Biochemist: The target is a MarR family DNA-binding transcriptional regulator from Alphaproteobacteria: MVPEERLIQWMEALEAYARDWDKVFEGHPHYFTQEYWYLFVGVVTSAWEGRSLTINAACQMMKTGSARTREDRLKKAVQDGYLLKVRSESDRRTTYVMPSEMLESKIRGHLERTYLRTAEAFLPHQKNGQA

The starting minibinder is: QEYEEAREDFIWKFLLLRLAPFFKGDEPGYSPDAFYAEVERLSAPEAKRMFLDLLEEQGLSALAERFR

Computed backbone of the complex, before any changes:
Amino acid sequence: MVPEERLIQWMEALEAYARDWDKVFEGHPHYFTQEYWYLFVGVVTSAWEGRSLTINAACQMMKTGSARTREDRLKKAVQDGYLLKVRSESDRRTTYVMPSEMLESKIRGHLERTYLRTAEAFLPHQKNGQA
Amino acid sequence: QEYEEAREDFIWKFLLLRLAPFFKGDEPGYSPDAFYAEVERLSAPEAKRMFLDLLEEQGLSALAERFR
């Protein structure tokens, strides 16, 4: 059974995670949604894994909304400079979705800050165990 | 006010959606997609209330007080 003190630390880490997202997109409340969290994190991590996402695959990262609604969310993110549509030369008519450098930097910072905060909270005596 | 509600909407729904599977995941008929859709329809105050109620149901009253 997990000790209650650990559960408190976990919930504080999750709260800090969520507050960090809102801080990253401060001033832009359009992006304070679970749908954009799924979209942006999904697109950035897919790019890190070397996976090319079609427009349809990127839209499938989102959990709710009609096809039109999901495409409109994607379009807004492209208009705001977070995502890029990139035409494949080898696949002719295929368009891929990539993160802009600005979005990649924001999501990397977000994930690194929250990862380090969480790791420090849960492994205070095991740091450098492998390093 | 609408800006502050948008901030709280993300925070409370994020917490709720990450916690609920740990407590509800063993229930027969639990559907993550259906639960997500239910939560997304909530207002921010409703999401906060559901989050706090979930903690109380699990006997985590001290944790619920921390987030009140």

Structural biologist: All structures and binding changes here are computed, not measured in the lab.

Biochemist: What does p.Leu63Ile/p.Phe67Arg do to binding? In binder helix 4, Leu63 touches the target's Ile8 and Met11, and Phe67 its Met11 and Glu15.

Structural biologist: It weakens predicted binding, so the starting design remains the parent. Ile63 adds target Leu7, while Arg67 forms a salt bridge with Glu15 but leaves Met11. The charge pair may not repay the lost nonpolar cover.

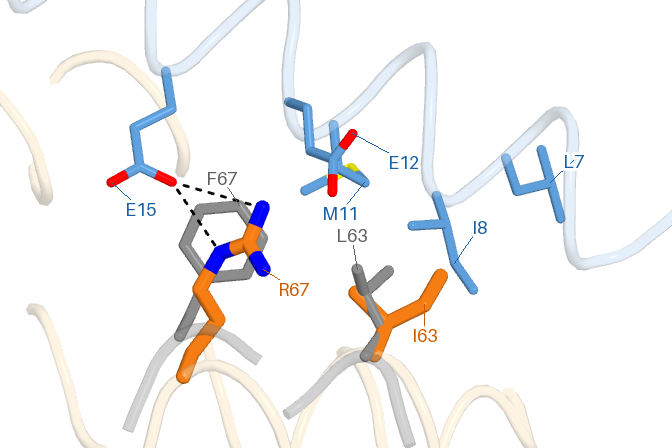
Changes p.Leu63Ile/p.Phe67Arg near target Ile8, Met11 and Glu15, with old side chains gray, new ones orange and target residues blue. Here and below, any dashes link polar atoms that lie close in one sampled model; the text counts only contacts that most of the models share.

Biochemist: What's p.Ile11Val likely to do? Ile11, in binder helix 1, rests against target Ala18 and Arg19.

Structural biologist: Likely enhance binding, and this candidate becomes the parent. Valine keeps both contacts. Binder Glu8 gains a salt bridge to Arg19, though binder Arg18 loses its hydrogen bond to target Gln34. Perhaps the smaller side chain lets Glu8 approach.

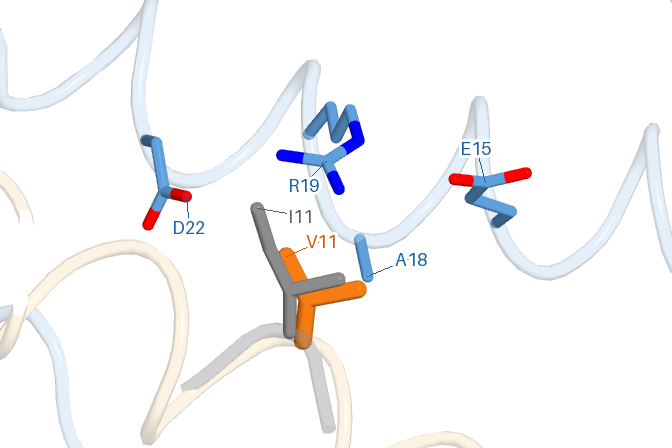
Change p.Ile11Val beside target Ala18 and Arg19.

Biochemist: Where does p.Tyr3Val/p.Phe67Tyr stand? Binder Tyr3, in helix 1, hydrogen-bonds to the target's Gly27 backbone and covers Pro29 and Phe32. Phe67 meets target Met11, Glu12 and Glu15.

Structural biologist: Behind the parent, by prediction. Val3 reaches only Pro29, while Tyr67 hydrogen-bonds to Glu15 and the Met11 backbone but leaves Glu12. Either a looser hold on the target loop or the added hydroxyl could be responsible.

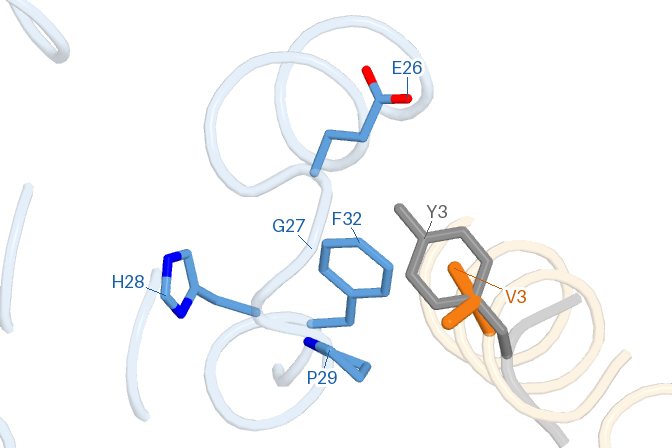
Change p.Tyr3Val beside target Gly27, Pro29 and Phe32.

Biochemist: Does p.Tyr36Phe strengthen the hold? Tyr36, in binder helix 2, lies among target Gln34, Glu35, Tyr38, Lys63 and Thr64, hydrogen-bonding to Glu35.

Structural biologist: No, modelled binding stays roughly where it was, and the parent stands. Phenylalanine keeps those neighbors without the hydrogen bond, suggesting the ring matters more than the hydroxyl.

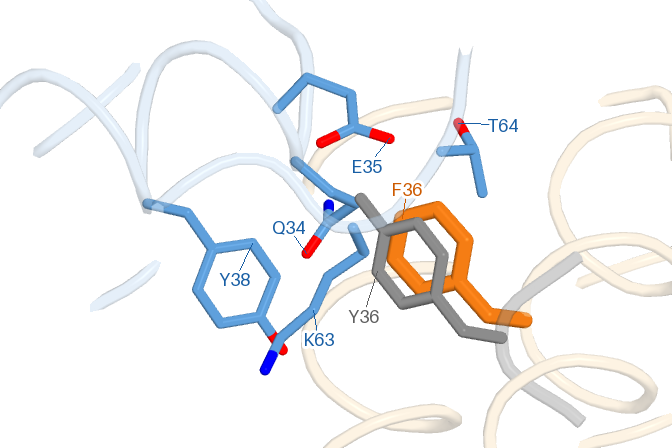
Change p.Tyr36Phe among target Gln34, Glu35, Tyr38, Lys63 and Thr64.

Biochemist: How does p.Glu8Val/p.Val11Arg affect recognition? Binder Glu8 pairs with target Arg19, and Val11 touches Ala18 and Arg19.

Structural biologist: Predicted recognition suffers. Val8 has no lasting contact, and Arg11 pairs with target Asp22 but sits close to Arg19. Replacing attraction to Arg19 with repulsion probably outweighs the new pair.

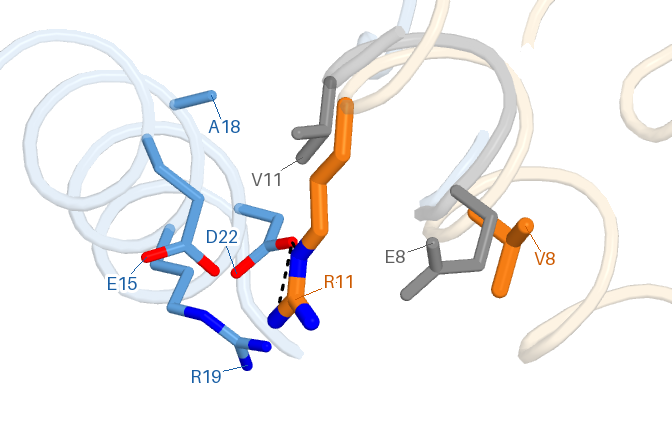
Changes p.Glu8Val/p.Val11Arg near target Ala18, Arg19 and Asp22.

Biochemist: True or false: p.Tyr3Glu/p.Ala6Val/p.Arg66Gly would favor binding. Binder Tyr3 and Ala6 both touch target Phe32, and Arg66, in helix 4, pairs with target Glu12.

Structural biologist: False; it is predicted to disfavor binding strongly. Glu3 keeps tyrosine's contacts and Val6 adds target Pro29, but Gly66 loses Glu12. Glycine also tends to destabilize helices, making it a plausible but unproven culprit.

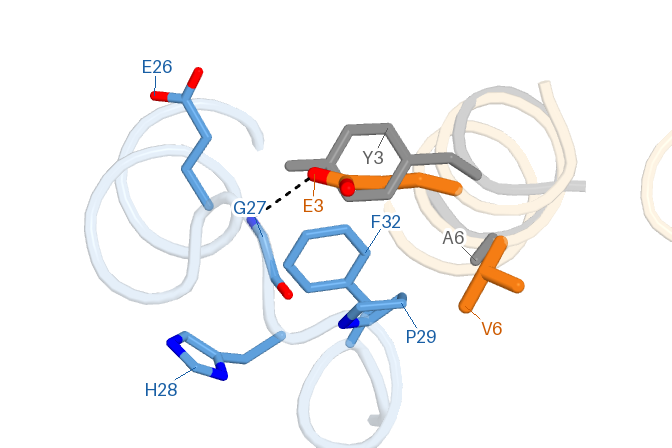
Changes p.Tyr3Glu/p.Ala6Val beside target Gly27, Pro29 and Phe32.

Biochemist: What does p.Tyr3Lys/p.Leu15Trp/p.Ala62Asn do? Binder Tyr3 holds the target loop, Leu15 in helix 1 meets target Leu14 and Glu15, and Ala62 in helix 4 grazes target Glu4.

Structural biologist: It greatly weakens predicted binding. The binder can't be placed reliably, so there are no contacts to explain why. Tryptophan may be too bulky there, but that is conjecture.

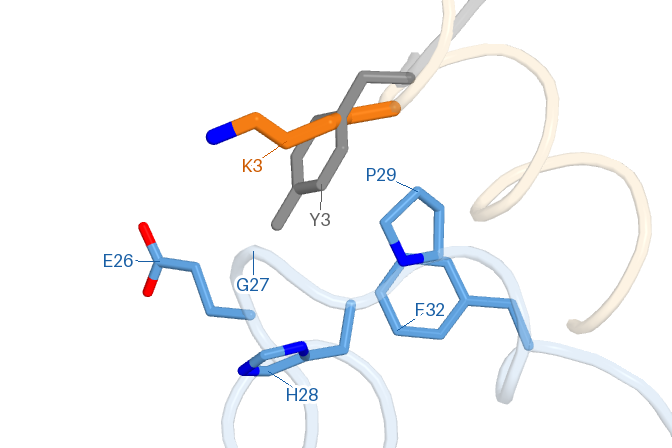
Change p.Tyr3Lys with target Gly27, Pro29 and Phe32.

Biochemist: What's p.Leu17Phe/p.Leu63Phe likely to do? Binder Leu17, in helix 1, touches target Gln34, and Leu63 touches Leu7, Ile8 and Met11.

Structural biologist: Likely diminish binding sharply. Phe17 keeps Gln34, Phe63 trades target Leu7 for Glu12, and binder Tyr36 loses Gln34 and Glu35. The larger rings may push the binder out of position.

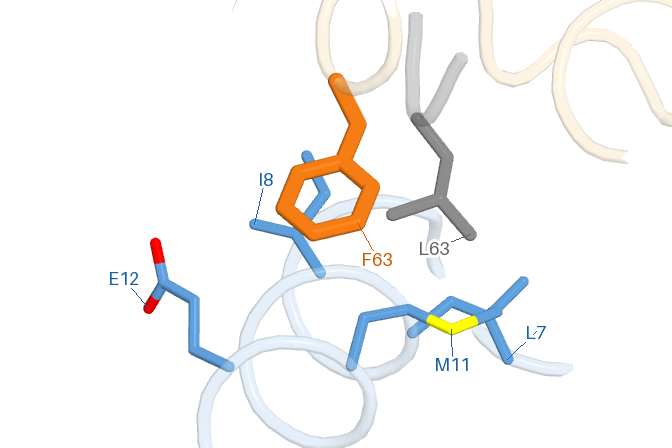
Change p.Leu63Phe near target Leu7, Ile8, Met11 and Glu12.

Biochemist: Where does p.Arg7Lys/p.Phe67Tyr stand? Binder Arg7, in helix 1, lies against target Asp22 and Phe32, and Phe67 against Met11, Glu12 and Glu15.

Structural biologist: Behind the parent in the predictions. Lys7 keeps its neighbors, while Tyr67 touches only Met11, hydrogen-bonding to its backbone. Both candidates with Tyr67 fall back, hinting that the hydroxyl fits poorly, though neither isolates it.

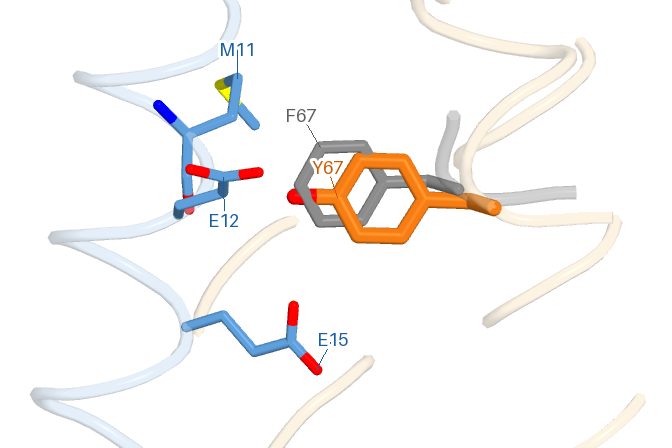
Change p.Phe67Tyr beside target Met11, Glu12 and Glu15.

Biochemist: Does p.Leu19Val/p.Ala62Arg strengthen the hold? Binder Leu19, in helix 1, touches target Met11, and Ala62 skims Glu4.

Structural biologist: Yes, it strengthens predicted binding, giving a new parent. Val19 adds target Trp10, binder Phe22 reaches target Leu7, and binder Arg18 regains its bond to Gln34. Arg62 still only skims Glu4. Helix 1 may seat better, although positive charge near that acid could also help.

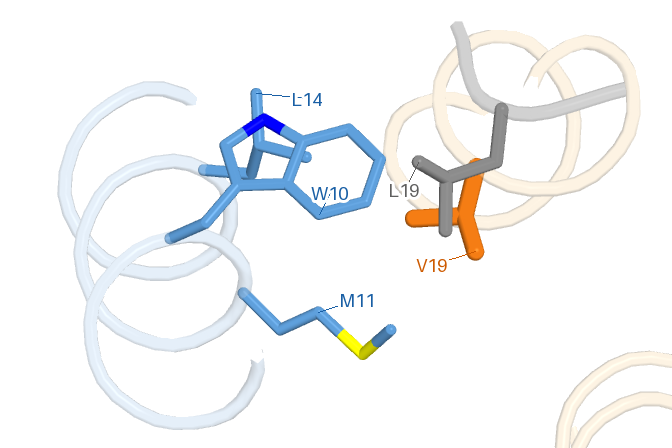
Change p.Leu19Val beside target Trp10 and Met11.

Biochemist: How does p.Phe22Val affect recognition? Phe22, in binder helix 1, covers target Leu7 and Trp10.

Structural biologist: Modelled recognition suffers. Valine retains Trp10 but loses Leu7, so it seems too short to span this hydrophobic patch.

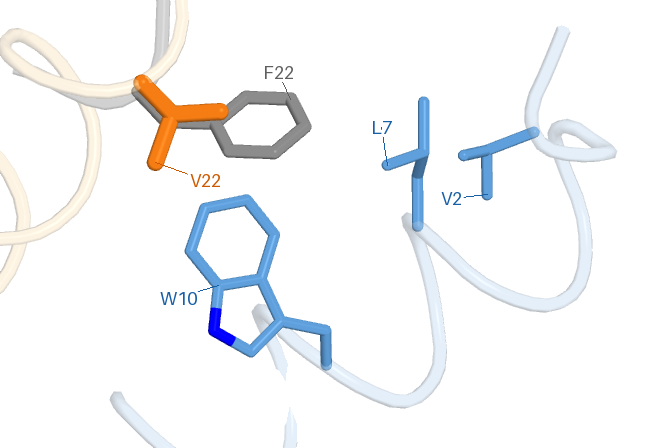
Change p.Phe22Val beside target Leu7 and Trp10.

Biochemist: True or false: p.Ala6Gly/p.Lys13Arg would favor binding. In binder helix 1, Ala6 touches target Phe32 and Lys13 touches Gln34.

Structural biologist: False; it is expected to disfavor binding heavily. Both new residues only brush those partners. Glycine removes a nonpolar contact and may loosen the helix, but arginine could share the blame.

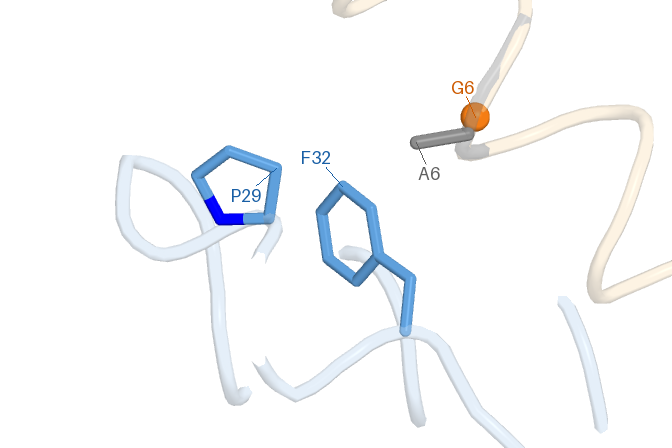
Change p.Ala6Gly near target Pro29 and Phe32.

Biochemist: What does p.Arg7Asn/p.Phe14Thr/p.Arg18Phe do? In binder helix 1, Arg7 meets target Asp22 and Phe32, Phe14 nestles among Tyr17, Ala18, Gln34 and Trp37, and Arg18 touches Leu14 and bonds to Gln34.

Structural biologist: It weakens predicted binding severely. Asn7 loses Asp22 and Phe18 loses the hydrogen bond. Thr14 bonds to Gln34 but leaves Tyr17 and Trp37, and emptying that aromatic pocket is probably part of the cost.

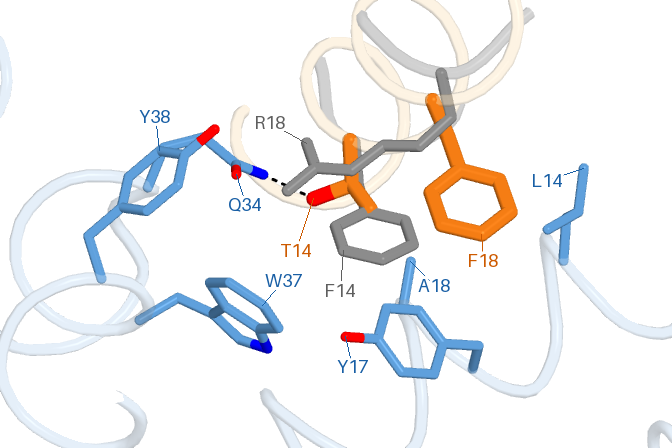
Changes p.Phe14Thr/p.Arg18Phe near target Leu14, Tyr17, Gln34 and Trp37.

Biochemist: What's p.Ala6Ile likely to do, given binder Ala6's contact with target Phe32?

Structural biologist: Likely nothing, so the parent stands. Ile6 adds target Pro29, and binder Tyr3 and Arg7 gain polar links to target Glu26. The site apparently tolerates bulk without rewarding it.

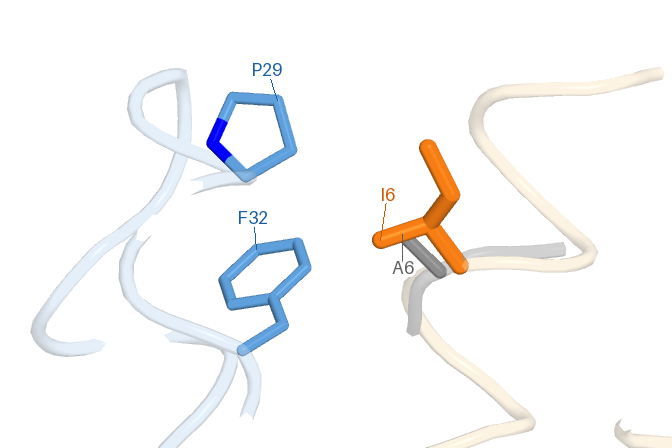
Change p.Ala6Ile beside target Pro29 and Phe32.

Biochemist: Where does p.Asp9Ala/p.Pro45Ala/p.Leu63Ala stand? Binder Asp9, in helix 1, grazes target Phe32; Pro45, in helix 3, has no lasting contact; and Leu63 touches target Leu7, Ile8 and Met11.

Structural biologist: Ahead in the predictions, and it becomes the parent. Ala9 and Ala45 make no consistent contact. Ala63 keeps Ile8, and its backbone and that of binder Ser61 hydrogen-bond to target Glu4. A small residue may let helix 4 settle closer, though alanine's helix preference could help at any of these sites.

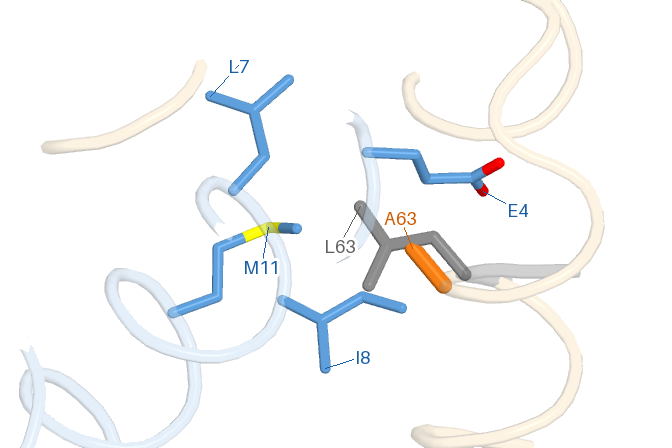
Change p.Leu63Ala near target Glu4, Leu7, Ile8 and Met11.

Biochemist: Does p.Phe14Ala/p.Phe51Tyr/p.Arg66Met strengthen the hold? Binder Phe14 fills its aromatic pocket, Phe51 in helix 3 touches target Met11, and Arg66 pairs with target Glu12 and Glu15.

Structural biologist: No, predicted binding gets weaker. Ala14 and Tyr51 hardly reach the target, and Met66 exchanges the salt bridges for contact with target Ile8. Any of these losses could contribute.

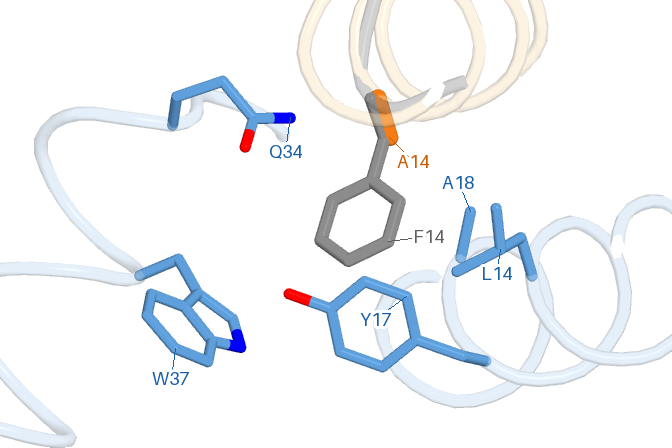
Change p.Phe14Ala near target Tyr17, Ala18, Gln34 and Trp37.

Biochemist: How does p.Phe14Leu/p.Glu40Arg/p.Arg62His affect recognition? Binder Phe14 occupies that pocket; Glu40, in helix 2, bonds to target Thr64 near Glu35; and Arg62 touches target Glu4 and pairs with Glu5.

Structural biologist: Computed recognition suffers. Leu14 misses target Tyr17 and Trp37, and His62 loses the Glu5 salt bridge. Arg40 pairs with Glu35 but leaves Thr64 and approaches target Arg73. Again a ring seems preferable at binder position 14, though that change is never isolated.

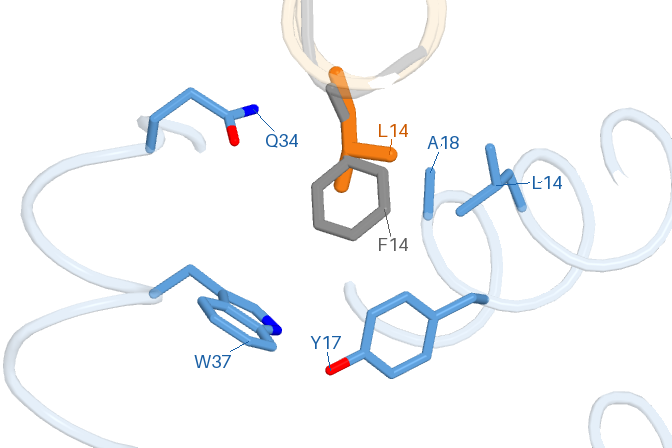
Change p.Phe14Leu near target Tyr17, Ala18, Gln34 and Trp37.

Biochemist: Which design comes out best?

Structural biologist: The one carrying p.Asp9Ala/p.Ile11Val/p.Leu19Val/p.Pro45Ala/p.Ala62Arg/p.Leu63Ala, predicted to bind far better than the start, with a confidently modelled interface: QEYEEAREAFVWKFLLLRVAPFFKGDEPGYSPDAFYAEVERLSAAEAKRMFLDLLEEQGLSRAAERFR

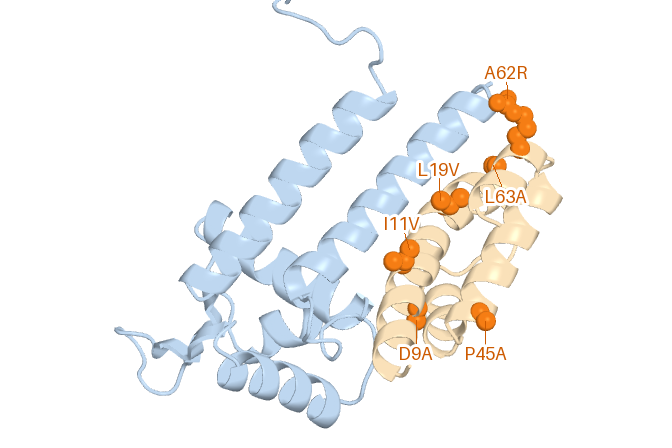
The final complex, target pale blue and binder pale orange, with side chains that differ from the start as orange spheres.

Biochemist: What does this target want from a binder?

Structural biologist: The predictions favor aromatic rings on its nonpolar patches: binder Phe10 and Phe14 around target Trp37, Phe22 over Leu7 and Trp10, Phe67 on Met11, Tyr3 on the Pro29 loop, and either Tyr36 or Phe36 beside Tyr38. They favor compact residues at binder position 11 and, less certainly, 19 and 63. Complementary charges also appear useful: binder Glu8 facing target Arg19, and Arg62 and Arg66 facing the target's glutamates.

They argue against shrinking binder Phe22. From combined changes, they also suggest avoiding smaller residues at 14, polar groups at 67, bulk at 63, glycine in the contacting helices and positive charge at 11, beside the target's Arg19.